# Designing a nanobody against an archaeal holo-ACP synthase

The target was an archaeal holo-ACP synthase: MIKTGIDIVKISRIKEKINDQIFLSRTFNDKELKNSIDSLAGIFALKEAFFKATQIKIKKWNELVVKKQKNGKPYIVFDKNLIDFKIKSIDCSIAHDSEYAIANVVINEI

The starting nanobody, numbered sequentially like the target: DVQLQESGGGLVQAGGSLRLSCAASGSIDNFNIMGWWRQAPGKEREFVARITSARVKYLADSVKGRFTISIDSAENTLALQMNRLKPEDTAVYYCFAISSAAYWGQGTQVTVSS

Backbone model:
């Protein structure tokens, strides 16, 4: 069964919250807070897409860690116990254009 | 483009102090976040401290009460005051800055002997 999620984020939304330490620490893992504002917007969109695809009721944003492969492709590191179904495969993508970041998640469940 | 240059590292005995500085080639006020990360031998880089353009400060639990982060706009520098240093503070310390892009310095070695 295929599960999908997509989200679009205006980059200025993240820029407006950059001085809010509570927002930053709840939303991002410390390992992610070395990324530019544009990239943080993409990470935010990817986490929202992940929540939409998995339909997790309790969202622990900073427990998801978005990383990049050597070729720049994003992937999500998370505790498998956060979800109640078995994943055969998961893939995702992030795109940026000027004011926006967009991300999608595709899950193929067993 | 933007360049970051750290200085002030060195060898210090436990209990001692060091002050790190980071000079930026462009105006430091153009960044949304500046801060410090460190990397000990055989470990991943870890967060130390950050300061926002509005001067909101956040420090890692391991350094709270011992380290202070500040910006000197007149000198166009970021500083990290490190007091009561411990051997576990031994690492390469990296300046970082974030705007629409992310920038890193080359690092400065801090060694704390027991």
């Amino acid at each position: 069964m295929i599960k999908t999620g997509i989200d679009i984020v205006k980059i200025s939304r993240i820029k407006e919250k950059i001085n809010d330490q509570i927002f930053l620490s709840r939303t991002f893992n410390d390992k992610e807070l070395k990324n530019s504002i544009d990239s943080l917007a993409g990470i935010f969109a990817l986490k929202e897409a992940f929540f939409k695809a998995t339909q997790i009721k309790i969202k622990k944003w900073n427990e998801l860690v978005v990383k990049k492969q050597k070729n720049g492709k994003p992937y999500i590191v998370f505790d498998k116990n956060l979800i109640d179904f078995k994943i055969k495969s998961i893939d995702c993508s992030i795109a940026h254009d000027s004011e926006y970041a967009i991300a999608n998640v595709v899950i193929n469940e067993i | 483009d933007v360049q970051l240059q750290e200085s002030g590292g060195g060898l210090v005995q436990a209990g001692g102090s060091l002050r790190l500085s980071c000079a930026a080639s462009g105006s430091i006020d153009n960044f949304n976040i500046m801060g410090w990360w460190r990397q000990a031998p055989g470990k991943e880089r870890e967060f130390v401290a950050r300061i926002t353009s509005a001067r909101v400060k956040y420090l890692a639990d391991s350094v709270k009460g011992r380290f202070t982060i500040s910006i000197d706009s007149a000198e166009n520098t970021l500083a990290l005051q490190m007091n009561r240093l411990k051997p576990e503070d031994t690492a390469v310390y990296y300046c970082f800055a974030i705007s629409s892009a992310a920038y890193w310095g080359q690092g400065t070695q801090v060694t704390v002997s027991s």

All structures and effects below came from comparing computer-predicted complexes, and none was measured.

## 1. I33L + V56N

Binder Ile33 in CDR1 rested against target Ile18, while Val56 in CDR2 grazed target Asn19. The pair was predicted to be advantageous and became the incumbent, the design to beat.

Leu33 made only faint contact, but Asn56 hydrogen-bonded to the backbone of target Asn19 and, through its own backbone, to Gln21. Binder Phe47 and Phe96 also met target Asp30 and Lys34, respectively. The new polar bonds may have helped, though neither change was tested alone.

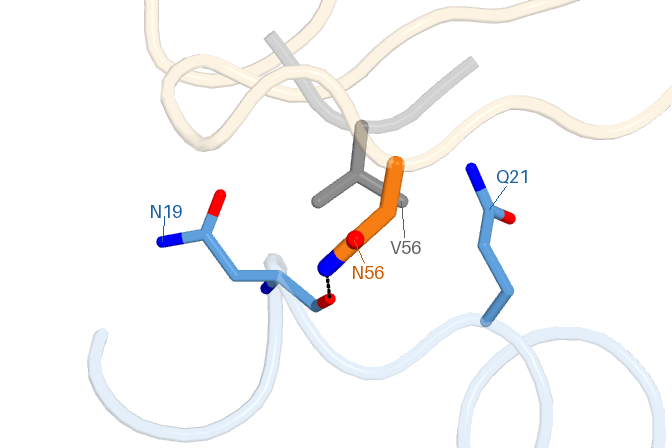
V56N beside target Asn19 and Gln21, with the old side chain gray, the new one orange and target residues blue. In every panel, a dashed line is a polar contact in that particular model; the text goes by what most predictions agree on, which may be fewer bonds.

## 2. N32M + T52V

In CDR1, Asn32 had lain against target Ile18 and Ile37; in CDR2, Thr52 had hydrogen-bonded to target Asn19. Replacing both was predicted to be severely damaging. No reliable binding arrangement emerged, leaving the cause unclear.

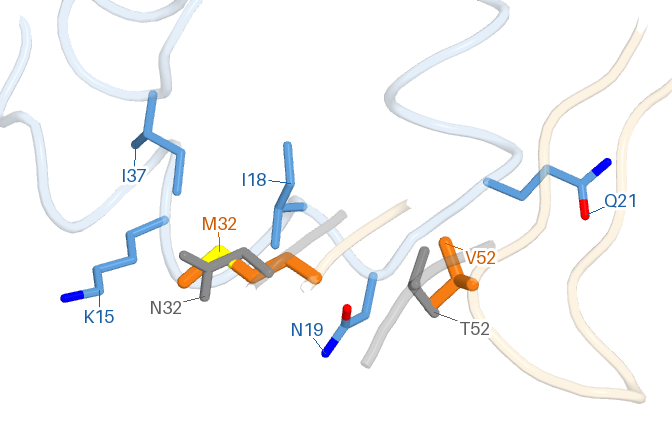
N32M + T52V with target Lys15, Ile18, Asn19, Gln21 and Ile37.

## 3. Y58F + S99D

Tyr58 in CDR2 leaned on target Gln21, and Ser99 in CDR3 shared a backbone hydrogen bond with target Ile37. This variant was predicted to be damaging, and its placement was uncertain. Either the lost tyrosine hydroxyl or a new charge beside that backbone bond could have been responsible.

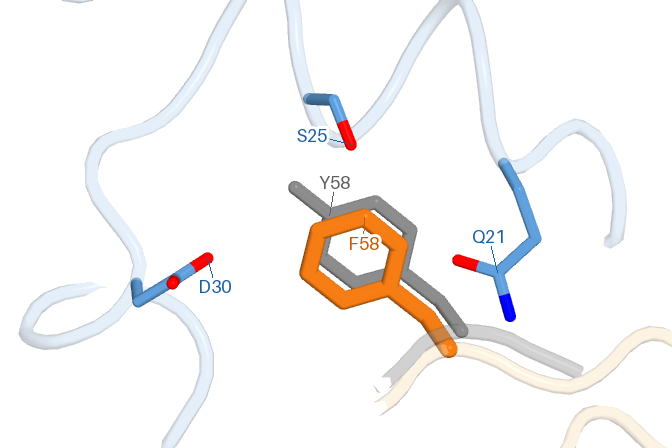
Y58F near target Gln21, Ser25 and Asp30.

## 4. K57P + I98S + A101S

Lys57 in CDR2 brushed target Gln21. In CDR3, Ile98 covered target Lys34 through Ile37, and Ala101 skimmed target Ser36. Together the changes were predicted to be advantageous, and all were kept.

The new residues made only light contact, while binder Ala102 settled against target Ser36. A smaller residue at 98 may have let CDR3 sit better on this polar loop, but the contacts did not settle which change mattered.

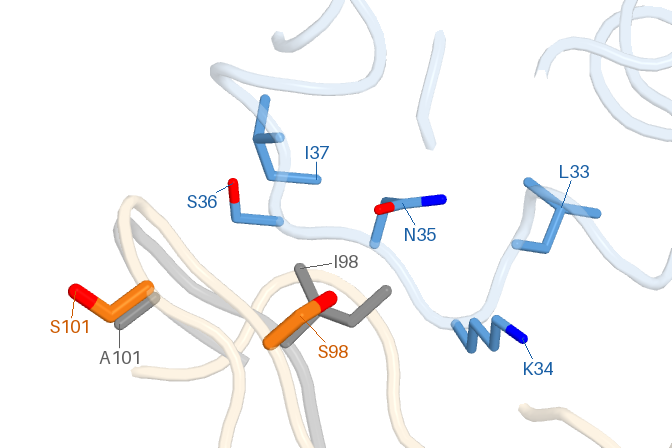
I98S + A101S along target Leu33 through Ile37.

## 5. S98G

Ser98 lightly touched target Asn35, Ser36 and Ile37. Removing its side chain was predicted to be tolerated, with no clear gain, so the incumbent stayed. Gly98 grazed only target Ile37, suggesting that the serine side chain contributed little.

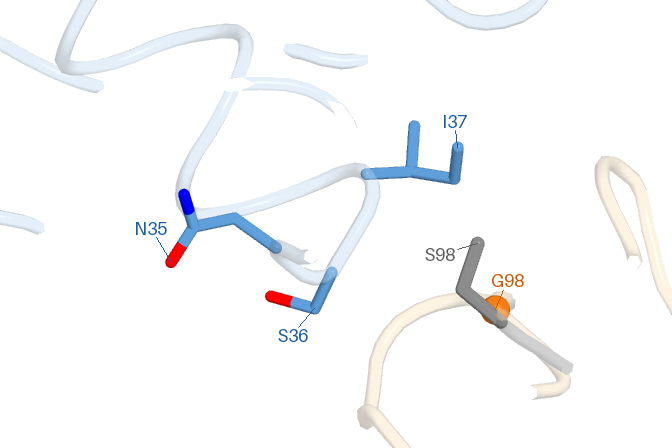
S98G beside target Asn35, Ser36 and Ile37.

## 6. N56P + Y58Q

Asn56 bonded to target Asn19 and Gln21, and Tyr58 also rested on that glutamine. The prediction was heavily damaging, with no dependable pose. Proline lacks a backbone NH and restricts loop shape, which might have disrupted the Gln21 bond; losing the aromatic ring could also have hurt.

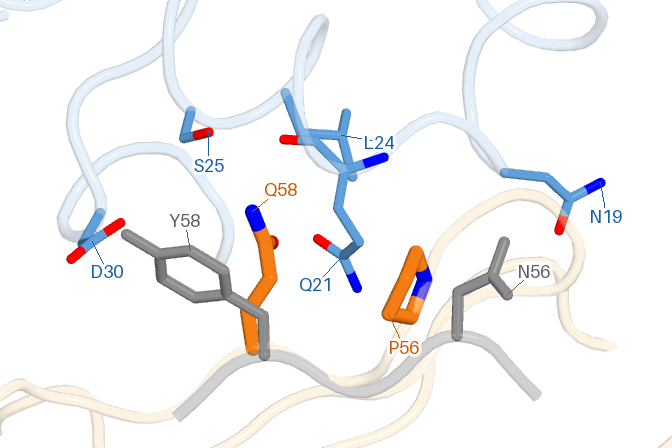
N56P + Y58Q laid onto the earlier design's pose, near target Asn19, Gln21 and Ser25.

## 7. F96S + S98G + S100A

These CDR3 residues made light contacts: Phe96 with target Leu33, Ser98 with target Asn35 through Ile37, and Ser100 with target Ser36 and Asp38. Shrinking all three was predicted to be very damaging, and the binder could not be placed confidently. Since S98G alone had been tolerated, suspicion fell on the other changes or their combination.

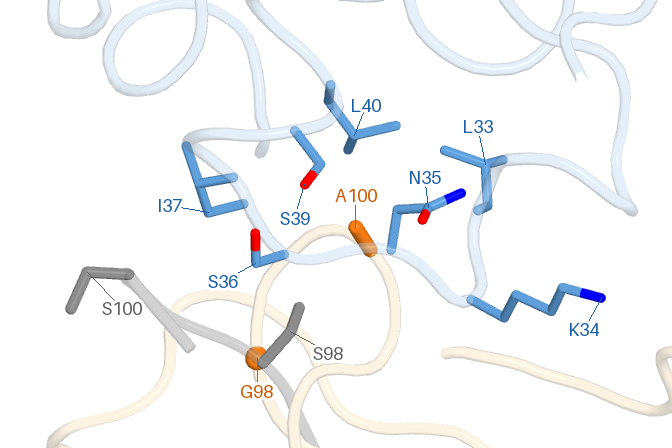
S98G + S100A laid onto the earlier design's pose, along target Leu33 through Ile37.

## 8. S53A + Y58L + F96I

Ser53 in CDR2 hydrogen-bonded to target Asn19 through both backbone and side chain. Tyr58 lay on target Gln21, and Phe96 brushed target Leu33. The combination was predicted to be strongly damaging and gave no trustworthy complex. It removed a bonding hydroxyl and two aromatic rings, any of which might have mattered.

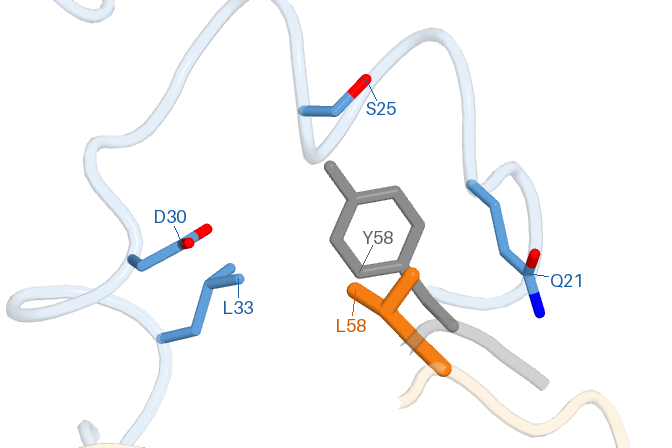
Y58L near target Gln21, Ser25, Asp30 and Leu33.

## 9. A54I + S98K

Ala54 in CDR2 nestled against target Asn19 and bonded to it through the backbone; Ser98 skimmed target Asn35 through Ile37. Enlarging both was predicted to be badly damaging. The pose was unresolved, but isoleucine's branching might have strained CDR2, or lysine might have been repelled by nearby target Lys34.

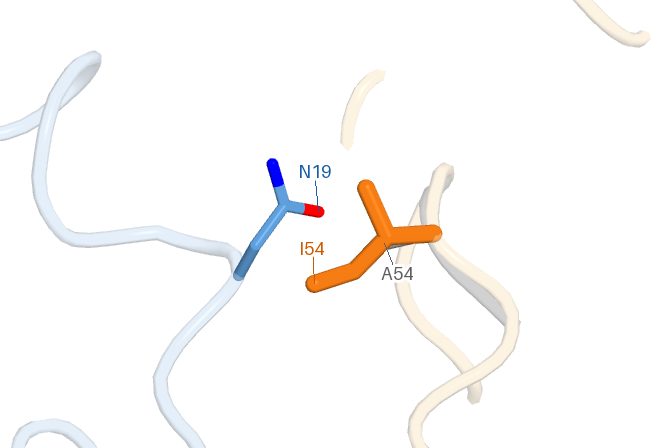
A54I laid onto the earlier design's pose, beside target Asn19.

## 10. A54L + N56T + Y58S

In CDR2, Ala54 engaged target Asn19, Tyr58 touched target Gln21, and Asn56 bonded to both. This set was predicted to be damaging.

Leu54 preserved the alanine's contacts, and binder Thr52, Thr56 and Ser58 all touched target Gln21. However, Thr56 lacked the bond to the target Asn19 backbone. That loss or the missing tyrosine ring may have been costly.

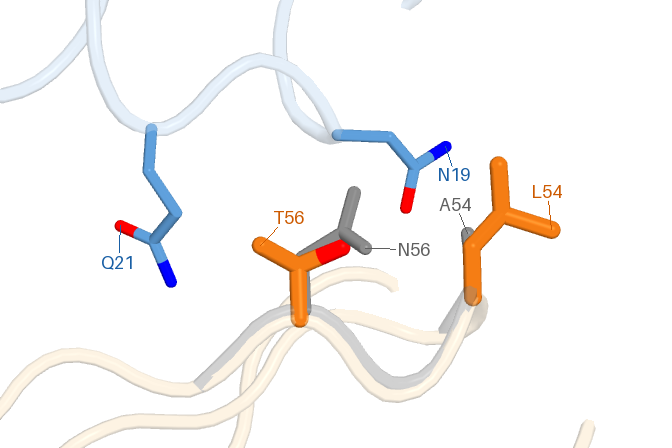
A54L + N56T with target Asn19 and Gln21.

## 11. T52V

Thr52 both touched and hydrogen-bonded to target Asn19. On its own, valine was predicted to be advantageous, giving a new incumbent.

Val52 lay against target Asn19 and Gln21, and binder Arg50 reached target Leu24, although Ala54 lost its hold on target Asn19. Swapping a hydroxyl for a methyl apparently improved packing enough, in this background, to offset the lost bonds.

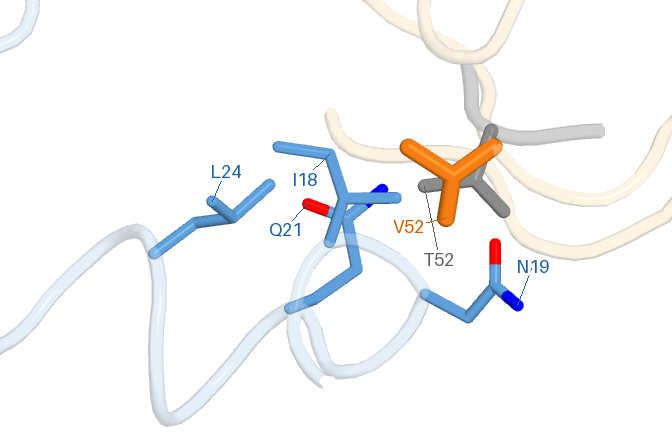
T52V among target Ile18, Asn19, Gln21 and Leu24.

## 12. S53R + S100I

Ser53 hydrogen-bonded to target Asn19, and the Ser100 backbone to target Ser36. The larger replacements were predicted to be damaging.

Both bonds disappeared: Arg53 merely rested on target Asn19, and Ile100 on target Asp38. Binder Arg50 also left target Leu24. A new bond from Ser98 to the target Asn35 backbone apparently could not compensate.

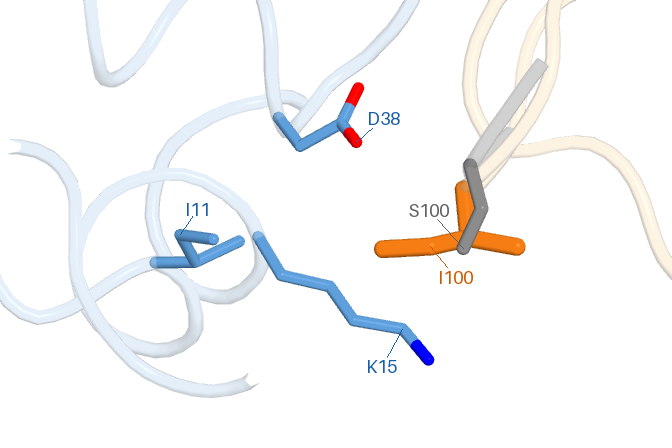
S100I near target Ile11, Lys15 and Asp38.

## 13. S53N + N56V + S98T

Ser53 and Asn56 both hydrogen-bonded to target Asn19, while Ser98 grazed target Asn35 through Ile37. A damaging effect was predicted for this trio.

Thr98 gained a bond to the target Asn35 backbone, and Val56 kept its backbone bond to target Gln21. Neither Asn53 nor Val56 bonded to target Asn19, however, which plausibly explained the decline.

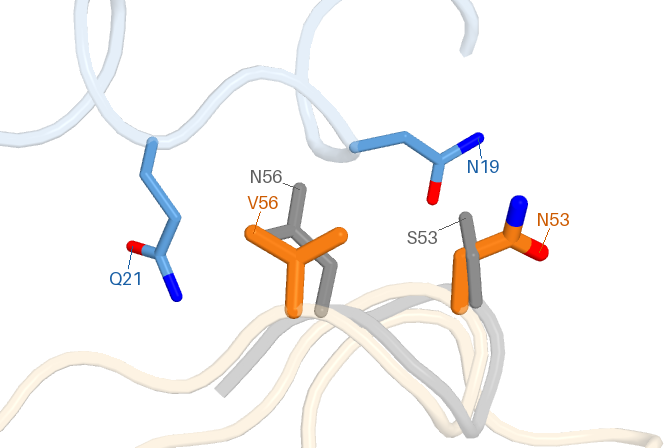
S53N + N56V beside target Asn19 and Gln21.

## 14. N32M + M34L

In CDR1, Asn32 touched target Ile37, and Met34 had no lasting target contact. This variant was predicted to be advantageous and replaced the incumbent.

Met32 spread across target Lys15, Ile18 and Ile37, a good match for its flexible, nonpolar chain. Binder Ser53 and Ala54 regained backbone bonds to target Asn19. Meanwhile, Asn56 lost its bond to that residue, Arg50 its bond to target Ser25, and Val52 its contact with target Gln21.

Leu34 stayed off the target but may have helped indirectly. Met32 and Val52 had been severely damaging together in variant 2, so their effect evidently depended on the surrounding sequence.

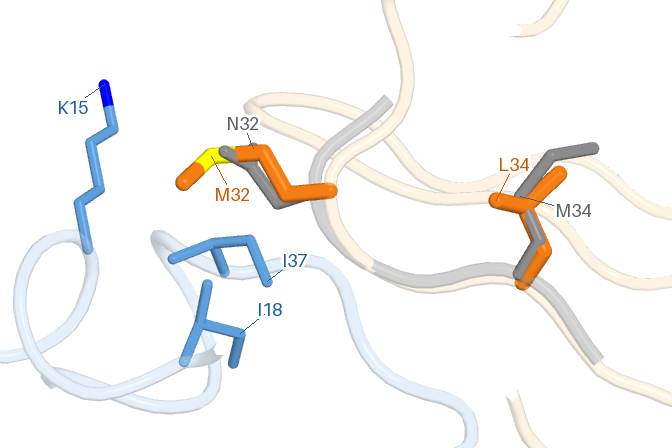
N32M + M34L with target Lys15, Ile18 and Ile37.

## 15. N56V

Asn56 now bonded only to target Gln21, through its backbone. Returning to valine was predicted to be tolerated, and the incumbent stood. Val56 kept that bond and packed against the glutamine. With the asparagine's side-chain bond already gone, there was probably little to lose.

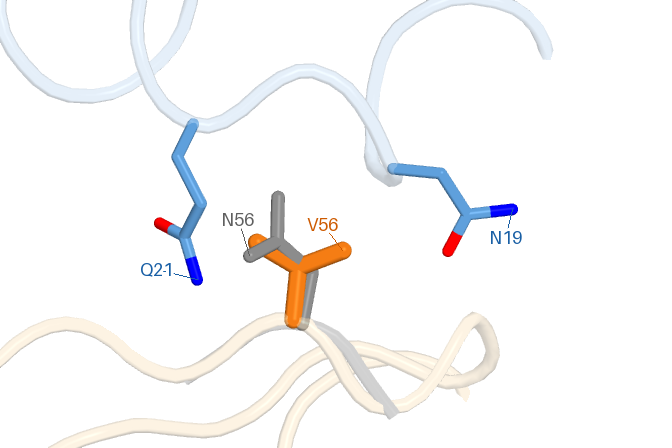
N56V near target Asn19 and Gln21.

## 16. R50H + A102F

Arg50 in CDR2 formed a salt bridge with target Asp30, hydrogen-bonded to Gln21 and lay against Leu24 and Leu33. Ala102 in CDR3 sat on target Ser36. Changing both was predicted to be severely damaging, leaving no credible pose. Shorter, mostly neutral histidine probably could not replace arginine, and phenylalanine may have crowded the target loop.

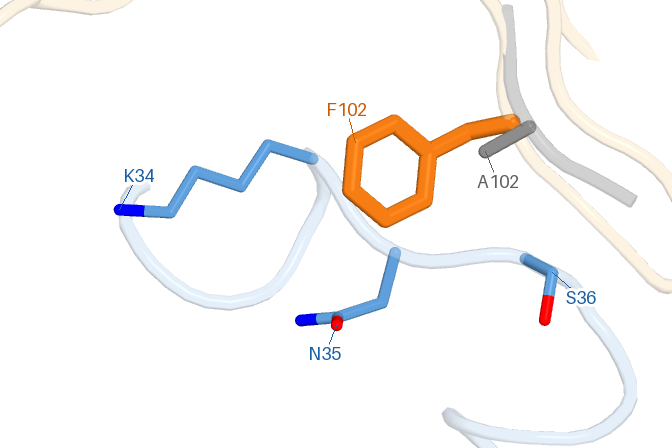
A102F laid onto the earlier design's pose, beside target Lys34, Asn35 and Ser36.

## 17. Y58S + F96N

Tyr58 rested on target Gln21 and Ser25, and Phe96 on target Lys34 and Asn35. The prediction was strongly damaging, with the binder's position uncertain. Small polar groups probably could not replace the broad surfaces of these rings.

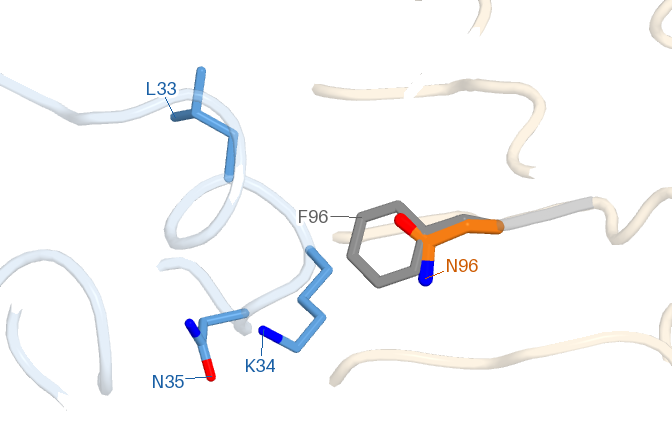
F96N near target Leu33, Lys34 and Asn35.

## 18. V52T + A54L

Val52 and Ala54 both touched target Asn19, the alanine also bonding through its backbone. The pair was predicted to be tolerated but was not kept. Thr52 and Asn56 regained hydrogen bonds to target Asn19, and Leu54 preserved the alanine's contacts. Why the extra bonds brought no gain was unclear.

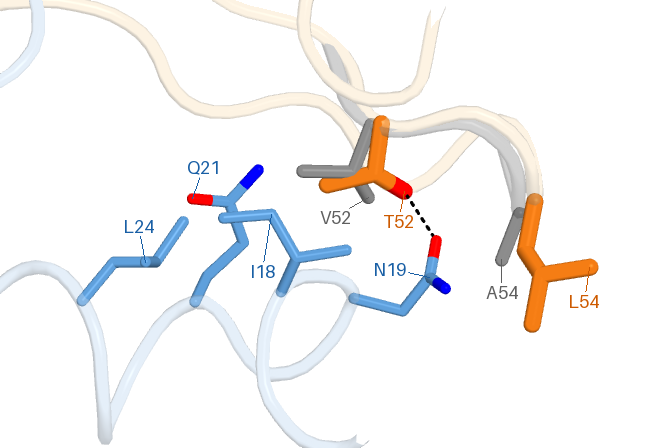
V52T + A54L among target Ile18, Asn19, Gln21 and Leu24.

## What the predictions favored

The best design was variant 14, carrying N32M + I33L + M34L + T52V + V56N + K57P + I98S + A101S. It was predicted to be far better than the start, with moderate confidence in its interface.

Its sequence: DVQLQESGGGLVQAGGSLRLSCAASGSIDNFMLLGWWRQAPGKEREFVARIVSARNPYLADSVKGRFTISIDSAENTLALQMNRLKPEDTAVYYCFASSSSAYWGQGTQVTVSS

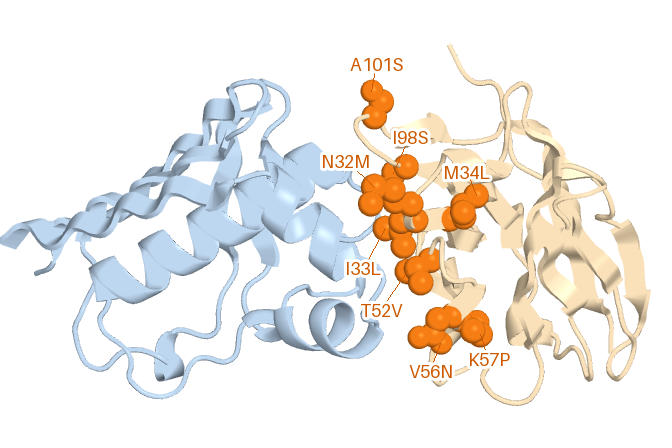
The final complex, with the target pale blue, the binder pale orange and side chains that differ from the start as orange spheres.

In CDR1, the predictions favored a flexible nonpolar residue at 32, spanning target Lys15, Ile18 and Ile37. In CDR2, they favored Arg50 opposite target Asp30, Ser53 bonding to target Asn19, and backbone bonds from positions 54 and 56 to target Asn19 and Gln21. Position 52 suited valine or, in some settings, threonine; 54 accepted alanine or leucine; and 56 accepted asparagine or valine.

Target residues 30 to 37 were met by framework Trp37, Phe47 and Trp104, which were never varied, and by CDR3. There the predictions favored Phe96, small residues at 98 to 102, and backbone bonds from Ser99 and Ser100 to target Ile37 and Ser36.

They argued against replacing Arg50, Ser53, Tyr58 or Phe96, placing proline at 56, or adding bulk or charge to the CDR3 tip. Each warning came from combined changes, so it marked a risk without isolating a cause.